The target is a mycofactocin system transcriptional regulator from Actinomycetota, possibly a single domain: MNGGRPPATSCGELERLGFDMFARQGFDHTTVDDIAAVAGIGRRTFFRYFASKNDLVWGDFGGHLARLERLLAVSDPALPPMDALRRAVIEFNRFDPAEVPWHRQRMKLILTVPTLQADATLRYAAWRRIVTGFVATRAGLPPSHMTPRLVGHAALGAALTAYECWLADADADLAALLDEAVRRLADGLTATP

The starting binder is a 63-residue minibinder: MKEKVLDFIKRRLSRDLPDYEKQDEVREELRKAIDEASPEDAAAIHAAIKEAADQGYLRPIPI

Computed backbone of the complex, before any changes:
């Protein structure tokens, strides 16, 4: 039985093993070689599944962002833009309660590990551009205008704040926190000074 | 019920080549099934989702 080897692993198995190791010994103290060894594969084989240790944490975030763009594009044009955005952000972050432990672990890494925070800067710029484009279209303004750019930045801040609150409280409801954060933002944008 | 739902997930999704659009479709179908189910059947569906996620068929979605 030493002939051709069946596929030893999968993206999902590498994620499981990697996240288990990150929890036990820390992200920075876990190498690609460590994960590959536990998975019973070589370093080169790991890179066929993920381009980097960081990409193991992010998965296909670019593909995921396409969903946010679609949710906004099909949103009800009769809704105020901030209500449509609020609903889209909540739906974009919807997942089954059984997935919560994985999601909490992934988001804790992204928001606290310095190299992942650096990646987040670039990836969340793409997130902001989607929101900015949506608001610009709804308002009949160029995307470079201050208003849609402000909403893009503020919406990201609201979403990140909701996640920080969520990670700090094991019993918190993420959808409720996202709803509250975006509603407060919307109220501030329409409130008289 | 759990085993049937897990088989459904495994037929629709691949842990080798993740496809978030297909995952979203499956999540929506399972959400509807949970909404219509008895508490016992809903628990079985949640258990199937947990096992599928643990096996890498479903991925947590970042912001």
């Amino acid at each position: 039985m030493n002939g051709g080897r069946p596929p030893a692993t999968s993206c999902g198995e590498l994620e499981r093993l990697g996240f288990d190791m990150f929890a036990r010994q820390g992200f920075d103290h876990t190498t690609v070689d460590d994960i590959a060894a536990v998975a019973g594969i070589g370093r080169r084989t790991f890179f066929r599944y993920f381009a980097s240790k960081n990409d193991l944490v992010w998965g296909d975030f670019g593909g995921h962002l396409a969903r946010l763009e679609r949710l906004l594009a099909v949103s009800d044009p009769a809704l105020p833009p901030m209500d449509a955005l609020r609903r889209a952000v909540i739906e974009f972050n919807r997942f089954d309660p059984a997935e919560v432990p994985w999601h909490r672990q992934r988001m804790k890494l992204i928001l606290t590990v310095p190299t992942l925070q650096a990646d987040a800067t670039l990836r969340y710029a793409a997130w902001r551009r989607i929101v900015t484009g949506f608001v610009a279209t709804r308002a009949g303004l160029p995307p470079s205008h201050m208003t849609p750019r402000l909403v893009g930045h503020a919406a990201l801040g609201a979403a990140l704040t909701a996640y920080e609150c969520w990670l700090a409280d094991a019993d918190a409801d993420l959808a409720a926190l996202l709803d509250e954060a975006v509603r407060r933002l919307a109220d501030g944008l329409t409130a008289t000074p | 019920m759990k085993e049937k739902v897990l088989d459904f997930i495994k037929r629709r999704l691949s842990r080798d080549l993740p496809d978030y659009e297909k995952q979203d479709e499956v999540r929506e179908e399972l959400r509807k099934a949970i909404d219509e189910a008895s508490p016992e059947d809903a628990a079985a569906i949640h258990a199937a989702i947990k096992e599928a996620a643990d096996q890498g068929y479903l991925r947590p979605i970042p912001i």

The site is largely helical. It includes a hydrophobic pocket lined by the target's M107, Y124, W127, L160 and Y163, a charged surface bearing R67, E91, R94 and E99, and a stretch around C11, G12 and E15. All structures and outcomes here come from computation, with no laboratory measurement. Each design is compared with its parent, the best design up to that point.

What does I63→V do at the binder's C-terminus? The swap is predicted to be neutral, and the parent stays. Isoleucine packs against the target's M107, Y124, W127, L160 and Y163. Valine, one carbon smaller, loses the packing on W127 and L160 but makes a backbone hydrogen bond to W127, which may offset the loss.

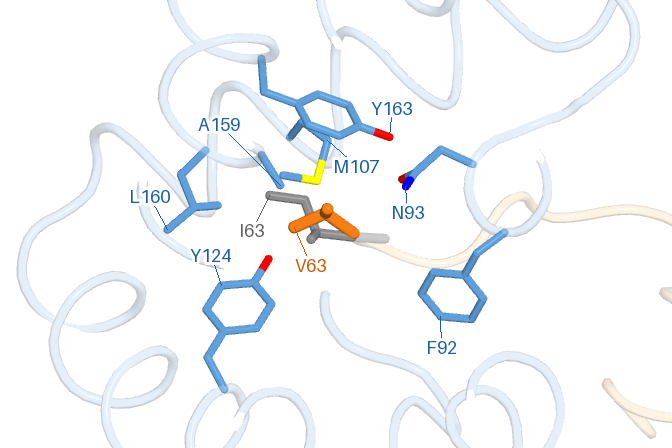
I63→V near the target's M107, Y124 and Y163, with the old side chain gray, the new one orange and target residues blue. Throughout, dashed lines are the polar contacts of just the one model drawn; the text goes by what most predictions agree on, which may be fewer bonds.

How does P18→Y/I63→L compare? It is far superior by the score and becomes the parent. In a binder loop, P18 has no steady contact, whereas tyrosine packs on the target's C11, G59 and D60 and hydrogen-bonds to E15. Leucine keeps isoleucine's pocket partners, adding A159 and a backbone hydrogen bond to Y124. Either swap could explain the gain, and neither is tested alone.

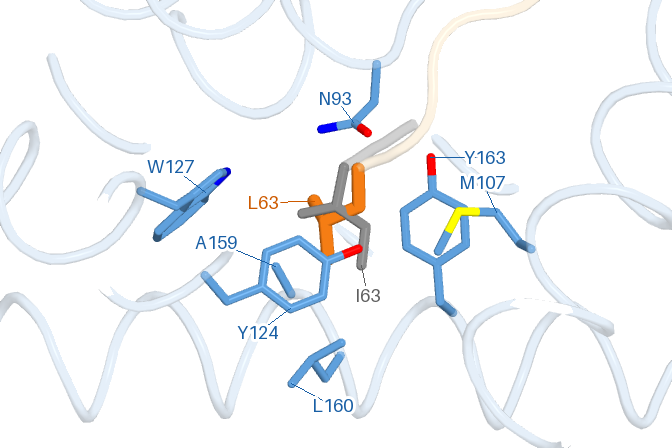
I63→L among the target's M107, Y124, W127, A159, L160 and Y163.

What follows from D24→V/R27→L in the binder's second helix? The pair is computed to be highly unfavorable. In the parent, D24 forms a salt bridge with the target's R67, and R27 forms one with E99. Hydrophobic side chains can make neither, and no reliable binding mode emerges. Lost charge pairing is a likely cause, though the swaps' shares cannot be separated.

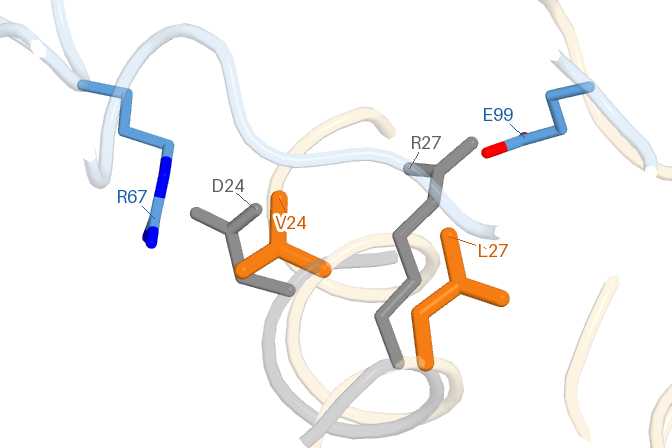
D24→V/R27→L with the target's R67 and E99.

And D24→Q by itself? This is predicted to be deleterious. Glutamine still lies against the target's R67, but a neutral hydrogen bond replaces the salt bridge. The result suggests that aspartate's charge, and perhaps its shorter reach, suits this arginine.

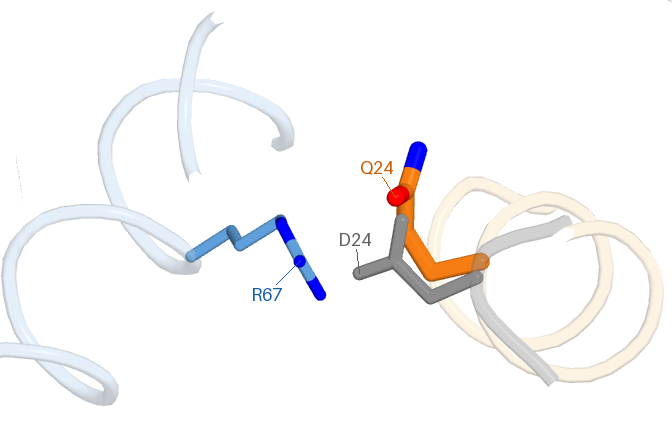
D24→Q beside the target's R67.

How does D54→V fare in the binder's third helix? It is inferior by the score. Both residues hydrogen-bond to the target's R16 through the backbone, so the contacts leave the drop unexplained. An acid may simply be a better neighbor for arginine.

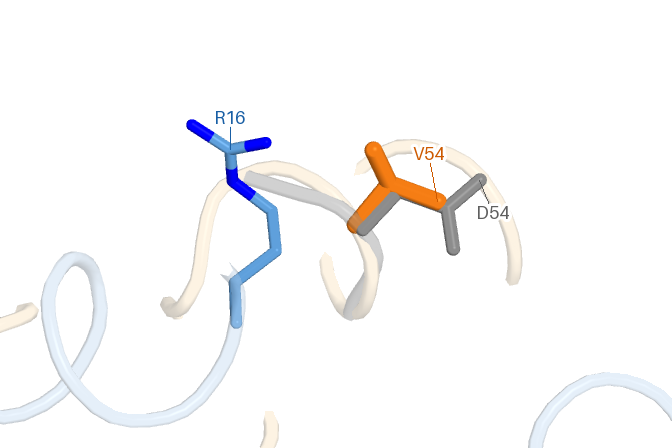
D54→V beside the target's R16.

What is the effect of L63→A? The prediction is strongly deleterious. Leucine reaches into the target's pocket, from M107 to Y163, while with alanine the binder cannot be placed with confidence. A lone methyl group probably leaves too much of the pocket empty.

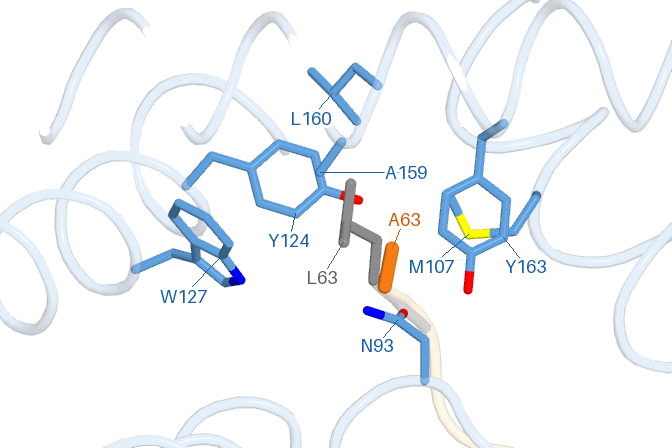
L63→A with the target's M107, Y124, W127, L160 and Y163.

Where does R15→T/R59→Y leave the design? It ranks far below the parent by the score. The binder's R15 makes backbone-to-backbone hydrogen bonds with the target's C11 and G12, while its R59 only grazes C11, G12, E15 and W102. The new complex is too uncertain to interpret. Branched threonine might distort its loop, or tyrosine might crowd the interface, but neither can be singled out.

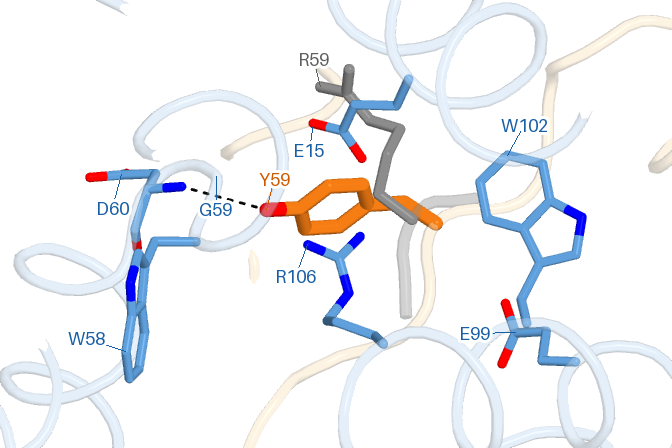
R59→Y near the target's E15, W102 and R106.

What about I34→F/L63→A? This too is computed to be very unfavorable, with no dependable placement. The binder's I34, in the second helix, has only glancing contact with the target's D96. Since L63→A alone already causes a large drop, we learn little about phenylalanine, except that it does not compensate.

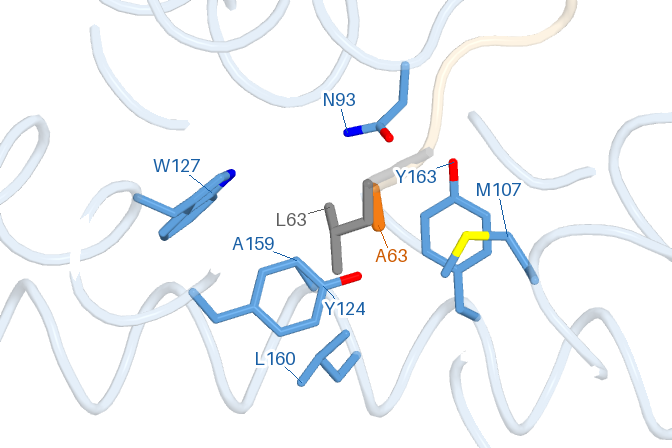
L63→A, from the paired swap, with the target's Y124, W127, L160 and Y163.

What happens with G56→F in the binder's final loop? It is predicted to be severely deleterious. Glycine only brushes the target's G12, and the phenylalanine design has no trustworthy bound structure. Glycine may permit a backbone turn or a close approach that a bulky ring prevents.

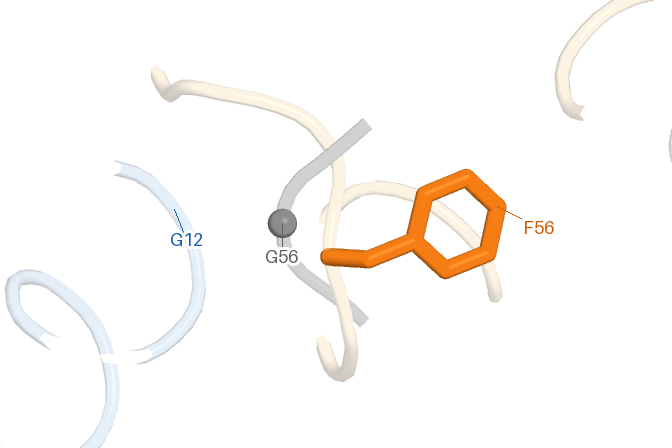
G56→F near the target's G12.

How does the score respond to L63→Y? The design is greatly inferior. Leucine's snug packing against the target's Y124, W127, A159 and L160 gives way to an uncertain placement. Tyrosine is probably too large or too polar here. With the valine and alanine results, this points to a pocket suited to medium aliphatic side chains.

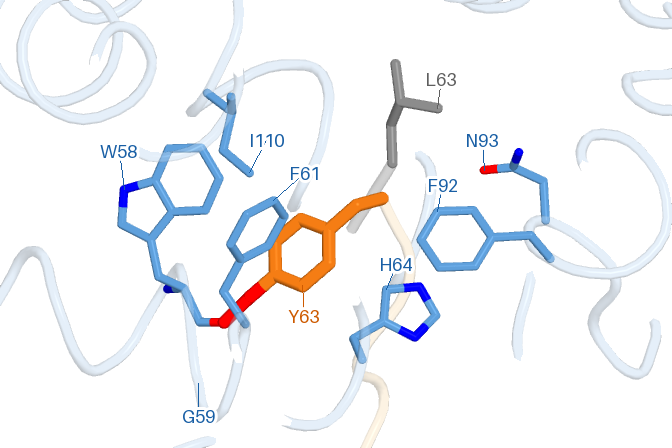
L63→Y with the target's W58, F61, H64, F92 and I110.

What comes of R59→S in the binder's final loop? The swap is predicted to be beneficial, and this design is the new parent. Where arginine makes only marginal contact, serine hydrogen-bonds to the target's E15 and R106. The binder's I61 also gains packing on the target's G59, D60 and F61, although its P62 loses contact with F61 and H64. A small hydroxyl side chain seems to let the tail settle differently.

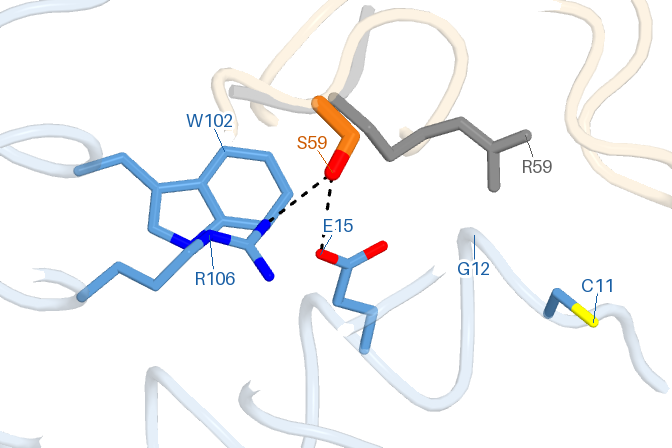
R59→S near the target's E15, W102 and R106.

What does P62→A do further along that tail? It is computed to be favorable and is carried forward. Proline packs on the target's H103, R106, M107 and Y163, whereas alanine sits against F92, N93 and F95. Removing the ring may free the backbone to find a better fit. Contacts shift elsewhere too, with the binder's D24 gaining a hydrogen bond to the target's H64 and its D54 losing a salt bridge with R16.

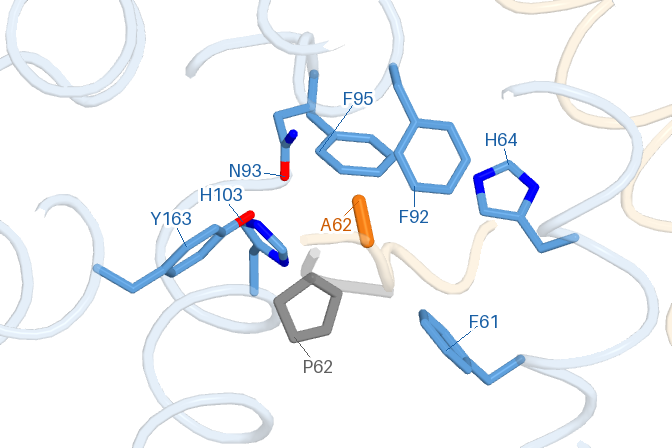
P62→A with the target's F92, N93, F95, H103 and Y163.

How does R31→K, in the binder's second helix, turn out? It is far inferior by the score. Both side chains form a salt bridge with the target's E91 and sit near the like-charged R94, but only arginine packs on R94. Its flat guanidinium group may stack there as lysine cannot, though this seems a small difference for so large a drop.

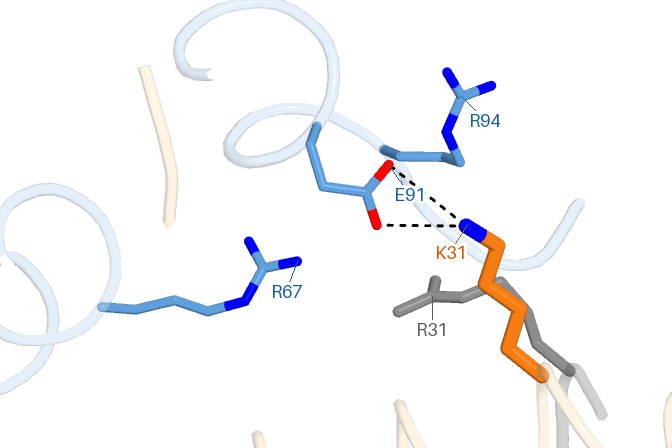
R31→K with the target's R67, E91 and R94.

What is the outcome of P60→Y in the binder's tail? It is computed to be unfavorable. Proline nestles against the target's F95, E99, W102 and H103. Tyrosine keeps F95 and the backbone hydrogen bond to R106, but trades the rest for packing on H64 and a hydrogen bond to F92's backbone. The compact ring apparently fits this spot better.

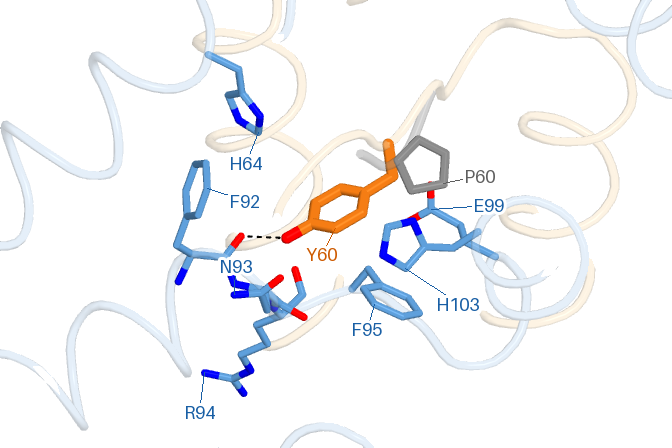
P60→Y with the target's H64, F92, F95, E99 and H103.

How does D24→N/S59→R perform? The combination is predicted to be deleterious, so the parent stands. Asparagine keeps aspartate's packing on the target's R67 but loses its hydrogen bond to H64. Arginine forms a salt bridge with the target's E15, packs on W102 and bonds to G12's backbone, but gives up serine's link to R106. Earlier designs favor both D24 and S59, so either swap may contribute.

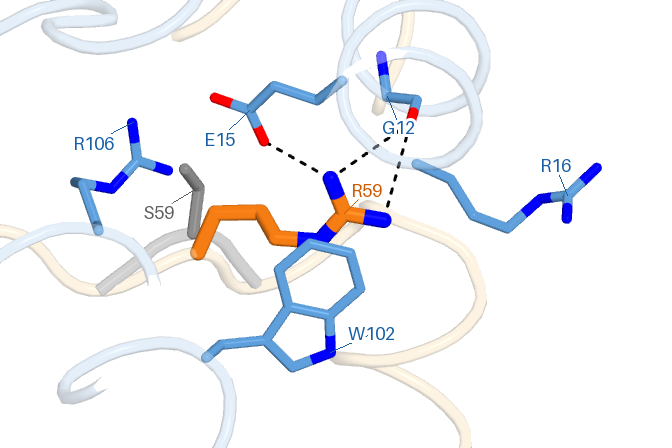
S59→R near the target's G12, E15, W102 and R106.

The best design overall carries P18→Y/R59→S/P62→A/I63→L and is far superior to the start by the score, with a confidently predicted interface: MKEKVLDFIKRRLSRDLYDYEKQDEVREELRKAIDEASPEDAAAIHAAIKEAADQGYLSPIAL

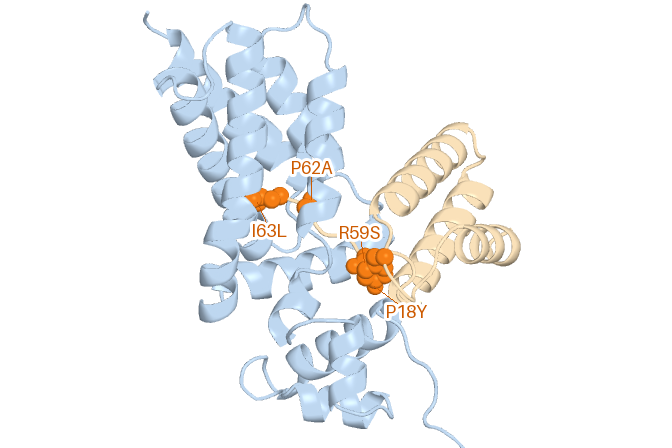
The final complex, with the target pale blue, the binder pale orange and side chains that differ from the start as orange spheres.

The predictions favor a binder anchored by its tail. Position 63 needs a medium aliphatic side chain for the pocket around the target's Y124, L160 and Y163, with leucine in the best design and alanine and tyrosine to be avoided. Leading into it, they favor glycine over phenylalanine at 56, a small hydrogen-bonding serine at 59, proline over tyrosine at 60 and alanine over proline at 62.

Along the binder's helices, the predictions favor aspartate at 24 facing the target's H64 and R67, arginine rather than lysine at 31 facing E91 and R94, and aspartate over valine at 54. The binder's R27, paired with the target's E99, and its R15 and Y18, near C11 and G12, also appear worth keeping, though they are tested only alongside other swaps. Avoid trading the helices' charged contacts for neutral or hydrophobic ones, or adding aromatic bulk to the tail.